Researcher: The target is a DUF2750 domain-containing protein from Photobacterium.

Target sequence: MTKLTADIQANKALFVTETQATNVVWSLRNEEGDWLSVASSEFEDSEVMPFWSNEADAKVQCADEWSEFQPSELPLDIFLEDWMITLVEDGVLVGLNWNESLEGAELEPSDVAKLYL

Starting minibinder: RRKLLTREERRREQAGQRERLRNRPEGLIVLELYRIAARLVARFSREGASEEAKQAVIDLFDAAQAWRKALQ

In silico complex, binder last:
Amino acid sequence: MTKLTADIQANKALFVTETQATNVVWSLRNEEGDWLSVASSEFEDSEVMPFWSNEADAKVQCADEWSEFQPSELPLDIFLEDWMITLVEDGVLVGLNWNESLEGAELEPSDVAKLYL
Amino acid sequence: RRKLLTREERRREQAGQRERLRNRPEGLIVLELYRIAARLVARFSREGASEEAKQAVIDLFDAAQAWRKALQ
Repeated sequence: MTKLTADIQANKALFVTETQATNVVWSLRNEEGDWLSVASSEFEDSEVMPFWSNEADAKVQCADEWSEFQPSELPLDIFLEDWMITLVEDGVLVGLNWNESLEGAELEPSDVAKLYL
Repeated sequence: RRKLLTREERRREQAGQRERLRNRPEGLIVLELYRIAARLVARFSREGASEEAKQAVIDLFDAAQAWRKALQ
């Protein structure tokens, strides 16, 4: 079903490859317009906003306590130019291509941007 | 297992972070450095760039992050 695996570094690399090909990124948004965020599993008192490089992988997560959310796309240039700065301002980390078990990287927004250099 | 944050928790954390940065003149400058660097990344992703230009953007991010940490 999903291209995402237990190999977190491969999933992170896939995020860059797919978003560069499609020019869109995906996250989860509910009908009220709220974007999903969660507590960091690696850093105390930290918020993480997850993103996926394709709709299907984001959709996998829309079940159970996350069932109110659905995939919502962003243009890649808006993600890099506007959202990275918004997340820096808010002190929010970025999750990239978390697998079905919600395992995956948690990066500072600047480190996400650097992946595209 | 990851826990959803409540709206109150998200709003409180984000408001506090923004207030700390906005209440410091240097915080606004640091945010502008991030903005410039992020715009260059988006441009380089579309058009390509020399390795020297890419390294300069990396250095900008590192400097902005160091300044941000110093403000905390």

Modeller: Every structure and outcome here is a computed prediction, not an experimental measurement.

Researcher: Would p.Gln17Asp/p.Arg35Ile be a step backward for this binder?

Modeller: Yes, predicted binding worsens, so the start remains the running best. In the binder's first helix, Gln17 rests against target Asp90 and Gly91, whereas Asp17 holds no steady contact. In its second helix, Ile35 meets target Ile85 as arginine does. Both substitutions make the binder more negative against an acidic target, which may explain the loss.

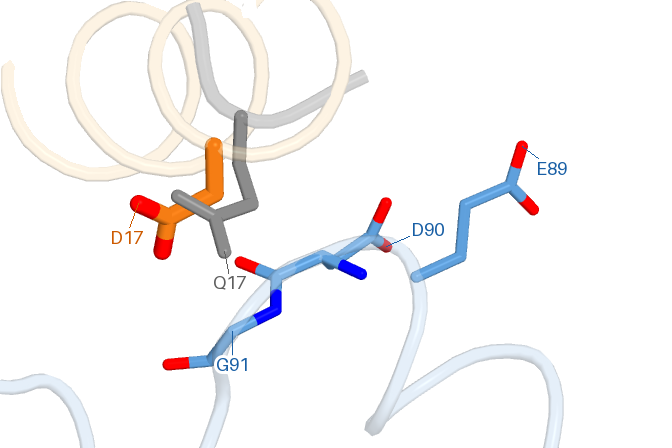
Binder p.Gln17Asp near target Glu89, Asp90 and Gly91, with the old side chain gray, the new one orange and target residues blue. Only one of the repeated predictions is pictured each time, with dashes for its possible hydrogen bonds; some don't hold up in repeat predictions, and the text doesn't count them.

Researcher: How does p.Arg7Asn/p.Gln17Lys affect recognition of the target?

Modeller: Predicted recognition looks essentially the same, and neither is kept. In the first helix, binder position 7 trades salt bridges with target Glu32 and Asp34 for a hydrogen bond to Asp34. Binder Lys17 leaves target Asp90 and Gly91 and only grazes Asp45, so the original contacts seem dispensable.

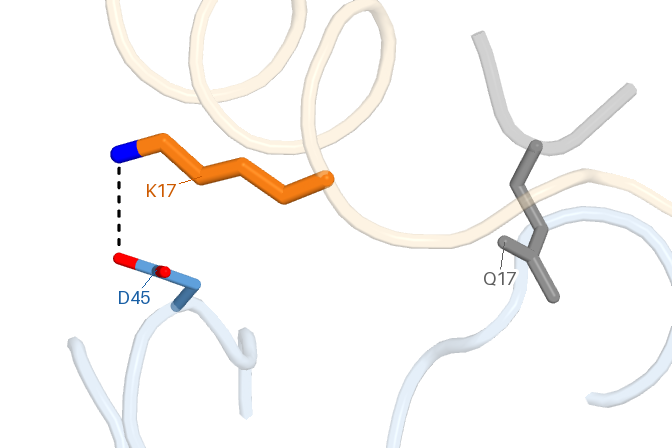
Binder p.Gln17Lys near target Asp45, with the old binder laid onto the new pose.

Researcher: Summarise the binding consequence of p.Ala38Lys/p.Ala42Tyr.

Modeller: Greatly reduced predicted binding, so the variant is dropped. In the binder's second helix, Ala38 skims target Leu80 and Glu81, and Ala42 sits against that glutamate. The variant cannot be placed reliably on the target. A charge near hydrophobic residues or a crowded tyrosine could be responsible.

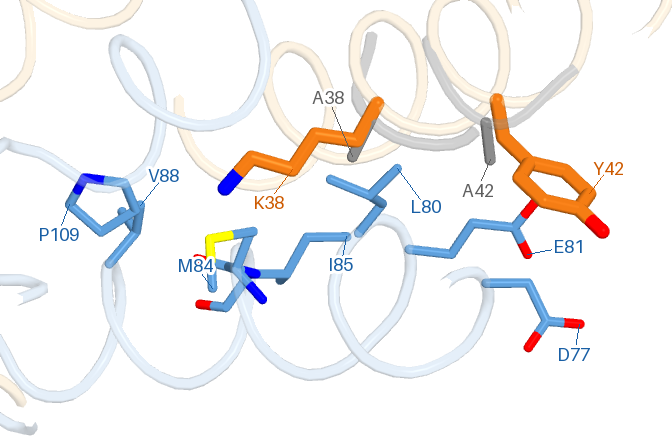
Binder p.Ala38Lys/p.Ala42Tyr with target Leu80, Glu81, Met84 and Ile85.

Researcher: Briefly, what is the expected effect of p.Arg22Lys/p.Val57Tyr?

Modeller: It is expected to diminish binding sharply, and is discarded. Binder Arg22, in the first helix, forms a salt bridge with target Glu89, and binder Val57, in the third, touches target Leu117. No trustworthy bound arrangement emerges afterwards. Lysine preserves the charge, so tyrosine's bulk is the likelier cause, though it is not isolated.

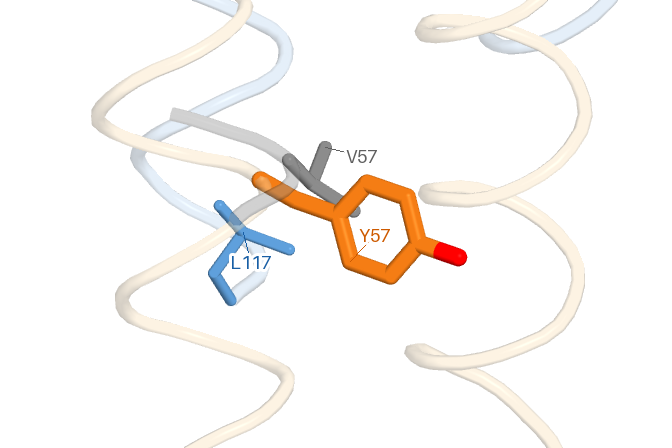
Binder p.Val57Tyr beside target Leu117.

Researcher: Is p.Leu4Met/p.Leu5Phe a favourable change?

Modeller: It is predicted to be neutral, and is not kept. In the binder's opening loop, Met4 retains target Leu36 and Trp66 and adds Glu65 and Phe69. Binder Phe5 keeps leucine's contacts, including a backbone hydrogen bond to target Ser37. The extra contact brings no evident benefit.

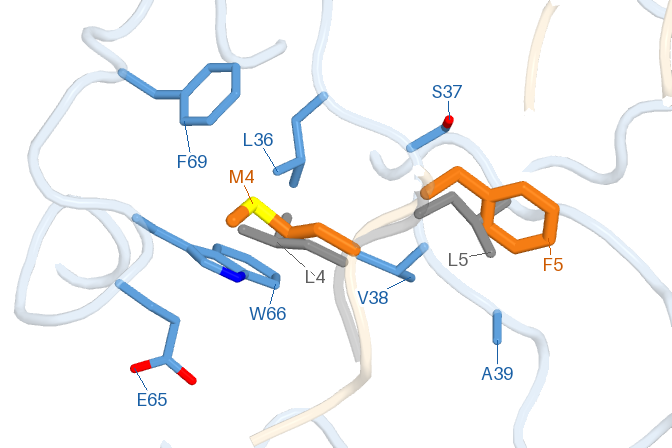
Binder p.Leu4Met/p.Leu5Phe with target Leu36, Ser37, Trp66 and Phe69.

Researcher: Does p.Ile58Val/p.Asp62Asn lose or gain affinity relative to the running best?

Modeller: Neither, as modelled, so the running best stands. In the binder's third helix, the shorter Val58 scarcely reaches target Lys114 and Leu117, which isoleucine lies against. Binder Asn62 replaces a salt bridge to that lysine with a hydrogen bond. This patch seems to tolerate lighter contact.

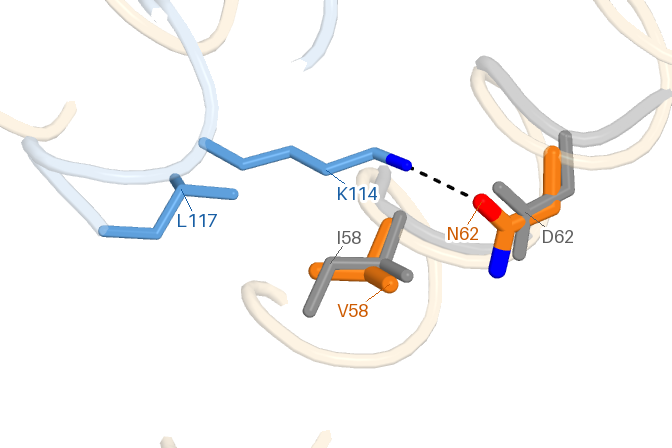
Binder p.Ile58Val/p.Asp62Asn with target Lys114 and Leu117.

Researcher: Would p.Tyr34Phe/p.Ala38Phe be a step backward?

Modeller: No, a large predicted step forward, and it becomes the running best. Where alanine hardly reaches the target, binder Phe38 nestles among target Met84, Ile85, Val88, Pro109, Ser110 and Ala113. Binder Phe34, also in the second helix, keeps target Val88 and Ser110 but loses Ile85. Filling this mostly hydrophobic pocket plausibly drives the gain, although removing tyrosine's hydroxyl may contribute.

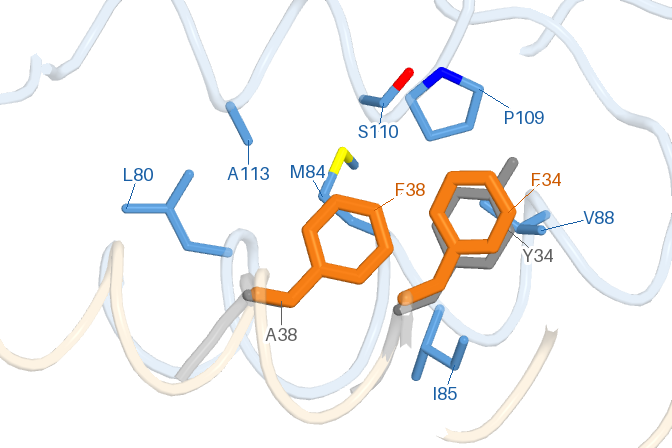
Binder p.Tyr34Phe/p.Ala38Phe with target Met84, Ile85, Val88, Pro109 and Ala113.

Researcher: What does p.Arg2Lys/p.Arg7Gly do to recognition?

Modeller: Modelled recognition is about unchanged, and the pair is left out. Binder Arg2, in the opening loop, touches target Val38, Trp98 and Leu102 and pairs with Glu106, while binder Arg7 pairs with target Glu32 and Asp34. Neither replacement holds a lasting contact. The contacts do not explain why this costs so little.

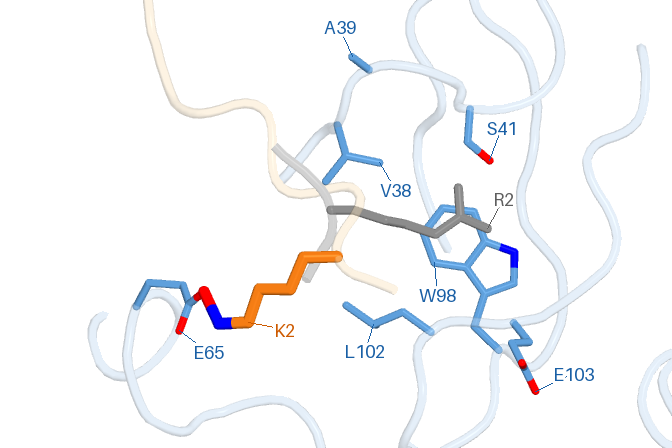
Binder p.Arg2Lys with target Val38, Ser41, Trp98 and Leu102.

Researcher: Sum up what p.Gln17Arg/p.Phe61Leu means for binding.

Modeller: Essentially unaltered predicted binding, so neither is adopted. Binder Arg17 gains a salt bridge to target Glu47 and a hydrogen bond to the Asp90 backbone. In the third helix, binder Leu61 keeps target Ser110 but loses the ring's contacts with Ala113 and Lys114. Gain and loss may cancel.

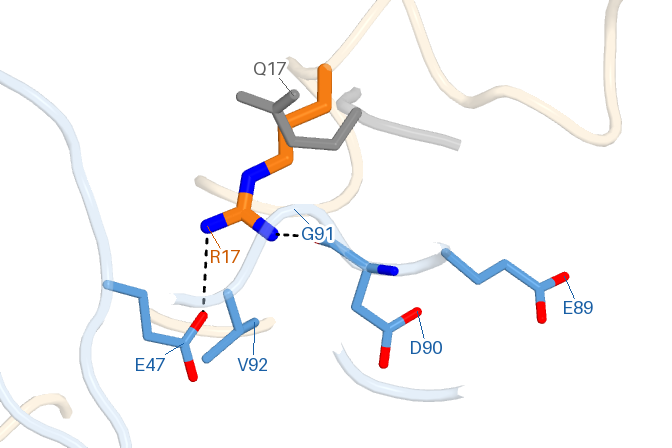
Binder p.Gln17Arg with target Glu47, Asp90 and Gly91.

Researcher: What effect is expected from p.Glu13Phe/p.Ser45Val?

Modeller: It is expected to enhance binding, and both join the running best. In the first helix, binder Glu13 sits near the like-charged target Glu47, whereas Phe13 lies along target Asp45, Ser46 and Glu47. In the second, binder Val45 meets target Tyr116, where serine only brushes Leu76. Relieved repulsion and added nonpolar contact could both help.

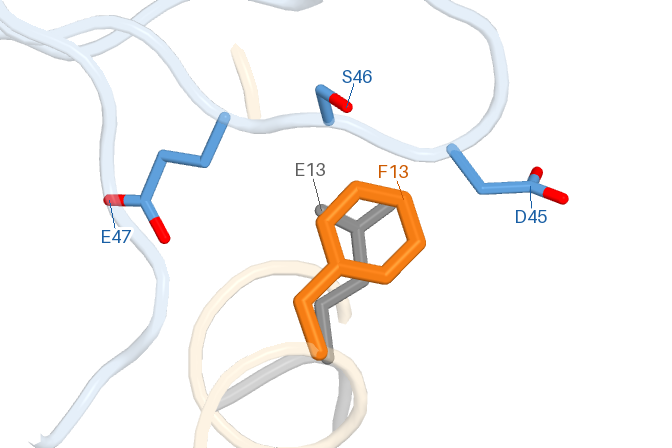
Binder p.Glu13Phe with target Asp45, Ser46 and Glu47.

Researcher: Is p.Arg22Asn/p.Phe38Trp favourable for binding?

Modeller: No, it is predicted to be unfavourable, and is dropped. Binder Asn22 turns the salt bridge with target Glu89 into a hydrogen bond. Binder Trp38 gains target Leu80 and Val112 but loses Ile85, Val88 and Ser110, and binder Phe34, Val41 and Phe61 also shed contacts. The larger ring may fit poorly, though the lost charge could matter too.

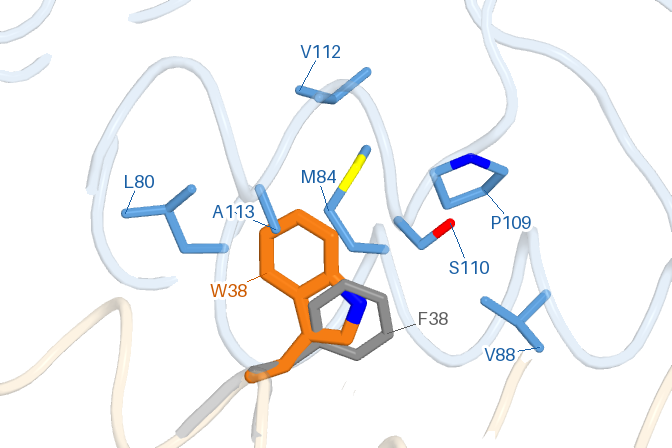
Binder p.Phe38Trp with target Leu80, Met84, Pro109, Val112 and Ala113.

Researcher: Does p.Leu4Ala/p.Gln17Glu lose or gain affinity?

Modeller: It gains predicted affinity and becomes the running best. Binder Ala4 gives up target Leu36 and Trp66 but keeps Phe69, while binder Glu17 still meets target Asp90 and Gly91. The opening loop's contacts shift: binder Arg2 and Lys3 lose some, and Arg1 reaches target Gln61, Ala63 and Trp66. Alanine may make room for this, but the cause is uncertain.

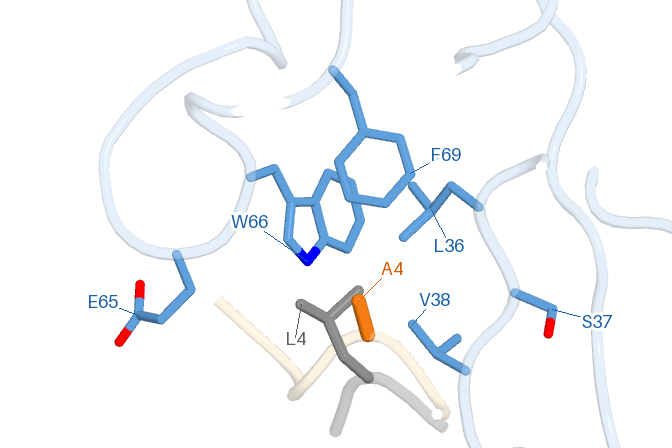
Binder p.Leu4Ala with target Leu36, Trp66 and Phe69.

Researcher: Would p.Arg10Asn/p.Phe38Leu set the binder back?

Modeller: Yes, computed binding worsens greatly, so the running best stays. In the first helix, binder position 10 exchanges a salt bridge with target Asp34 and contact with Glu47 for a hydrogen bond to Ser37. Binder Leu38 retains only target Met84 and Ile85, suggesting an underfilled pocket. Either loss could be responsible.

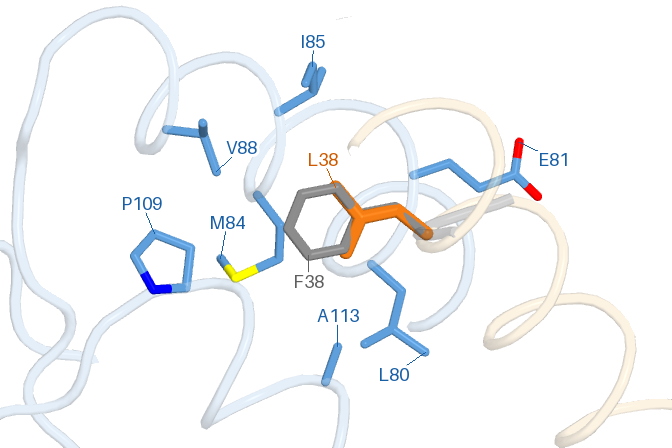
Binder p.Phe38Leu with target Met84, Ile85, Val88, Pro109 and Ala113.

Researcher: How does recognition respond to p.Arg10Asn/p.Leu31Ile?

Modeller: Predicted recognition suffers badly, and neither is kept. Binder Asn10 again leaves target Asp34 and Glu47 for Ser37. In the second helix, binder Ile31 keeps target Glu89 and adds Ile85. The repeated drop suggests that arginine's reach and charge matter at position 10, although that substitution never appears alone.

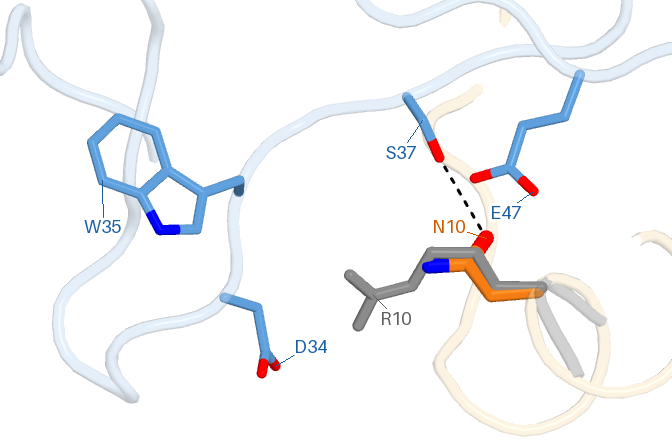
Binder p.Arg10Asn with target Asp34, Trp35, Ser37 and Glu47.

Researcher: Summarise the consequence of p.Arg39Tyr/p.Val41Tyr.

Modeller: Much reduced predicted binding, so it is set aside. In the second helix, binder Tyr39 loses arginine's contact with target Glu81. Binder Tyr41 keeps target Leu80, Ala113 and Leu117, adding Tyr116 and a hydrogen bond to the Ala113 backbone. Crowding, or losing a positive charge beside the glutamate, may outweigh those additions.

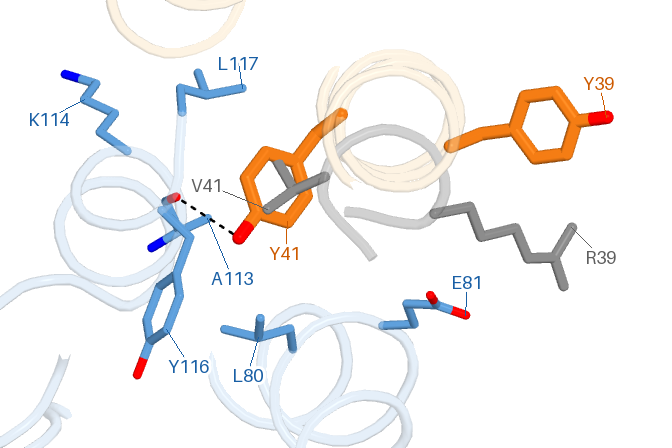
Binder p.Arg39Tyr/p.Val41Tyr with target Leu80, Glu81, Ala113, Tyr116 and Leu117.

Researcher: What should I expect from p.Arg18Gln/p.Lys54Arg?

Modeller: No appreciable effect on binding is expected, and the running best is unchanged. In the first helix, binder Gln18 replaces a salt bridge to target Asp90 with a hydrogen bond. In the third, binder Arg54 keeps target Leu117 and adds a hydrogen bond to the Tyr116 backbone, perhaps compensating.

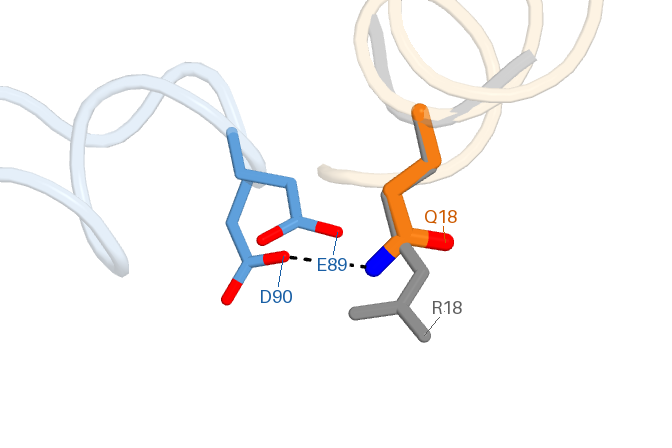
Binder p.Arg18Gln with target Glu89 and Asp90.

Researcher: Is p.Leu31Tyr/p.Gln65Asn a favourable change?

Modeller: No, the prediction is unfavourable, and it is not kept. Binder Tyr31 keeps target Glu89 and adds Val88, which binder Leu21 loses. In the third helix, binder Asn65 hydrogen-bonds to target Ser110, which glutamine only grazes. The ring may displace its neighbour, but the contacts give no clear explanation.

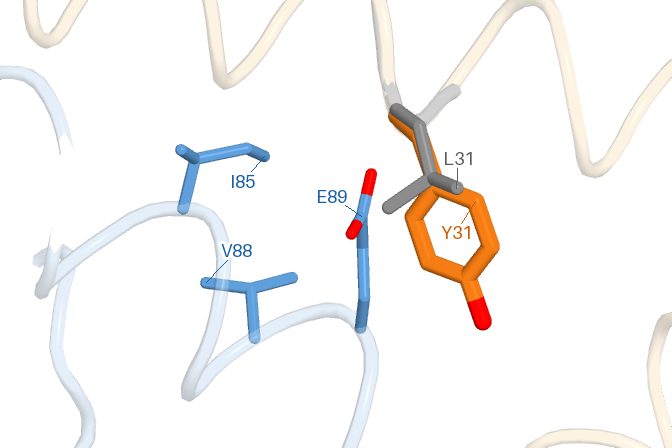
Binder p.Leu31Tyr with target Ile85, Val88 and Glu89.

Researcher: Which design is best overall?

Modeller: The one carrying p.Leu4Ala/p.Glu13Phe/p.Gln17Glu/p.Tyr34Phe/p.Ala38Phe/p.Ser45Val. It is predicted to bind far better than the start, with a confidently modelled interface.

Its sequence: RRKALTREERRRFQAGERERLRNRPEGLIVLELFRIAFRLVARFVREGASEEAKQAVIDLFDAAQAWRKALQ

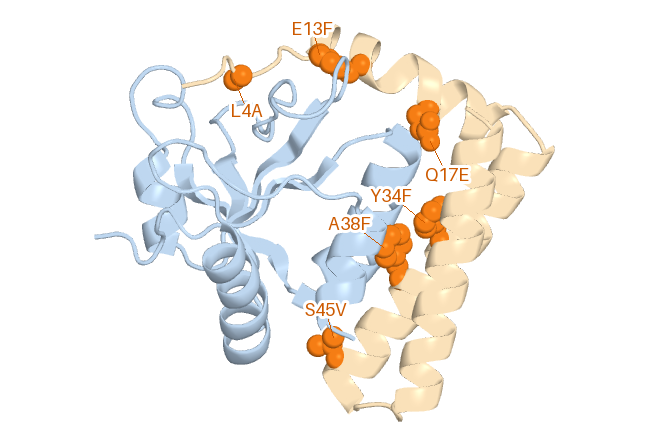
The whole final complex, with the target pale blue, the binder pale orange and side chains that differ from the start as orange spheres.

Researcher: What does this target want from a binder?

Modeller: Because the substitutions come in pairs, each position's role is an inference. The predictions favour phenylalanine at binder position 38, in the pocket lined by target Met84, Ile85, Val88, Pro109 and Ala113, with binder Phe34 alongside. Nearby, they favour compact hydrophobic side chains, such as valine at binder positions 41, 45 and 57, against the patch formed by target Leu80, Ala113, Tyr116 and Leu117.

Along the acidic surface, they favour binder Arg10 by target Asp34, and phenylalanine over glutamate at binder position 13 by target Glu47. Binder Arg22 and Arg39 may be worth keeping by target Glu89 and Glu81. Positive charge is not needed everywhere, however: binder Glu17 does well with a small Ala4, and binder positions 7 and 18 tolerate losing arginine.

The predictions argue against lysine, leucine or tryptophan at binder position 38, asparagine at 10, and bulky tyrosines at 31, 39, 41, 42 or 57. They favour side chains that fit the available space over those that merely add contacts.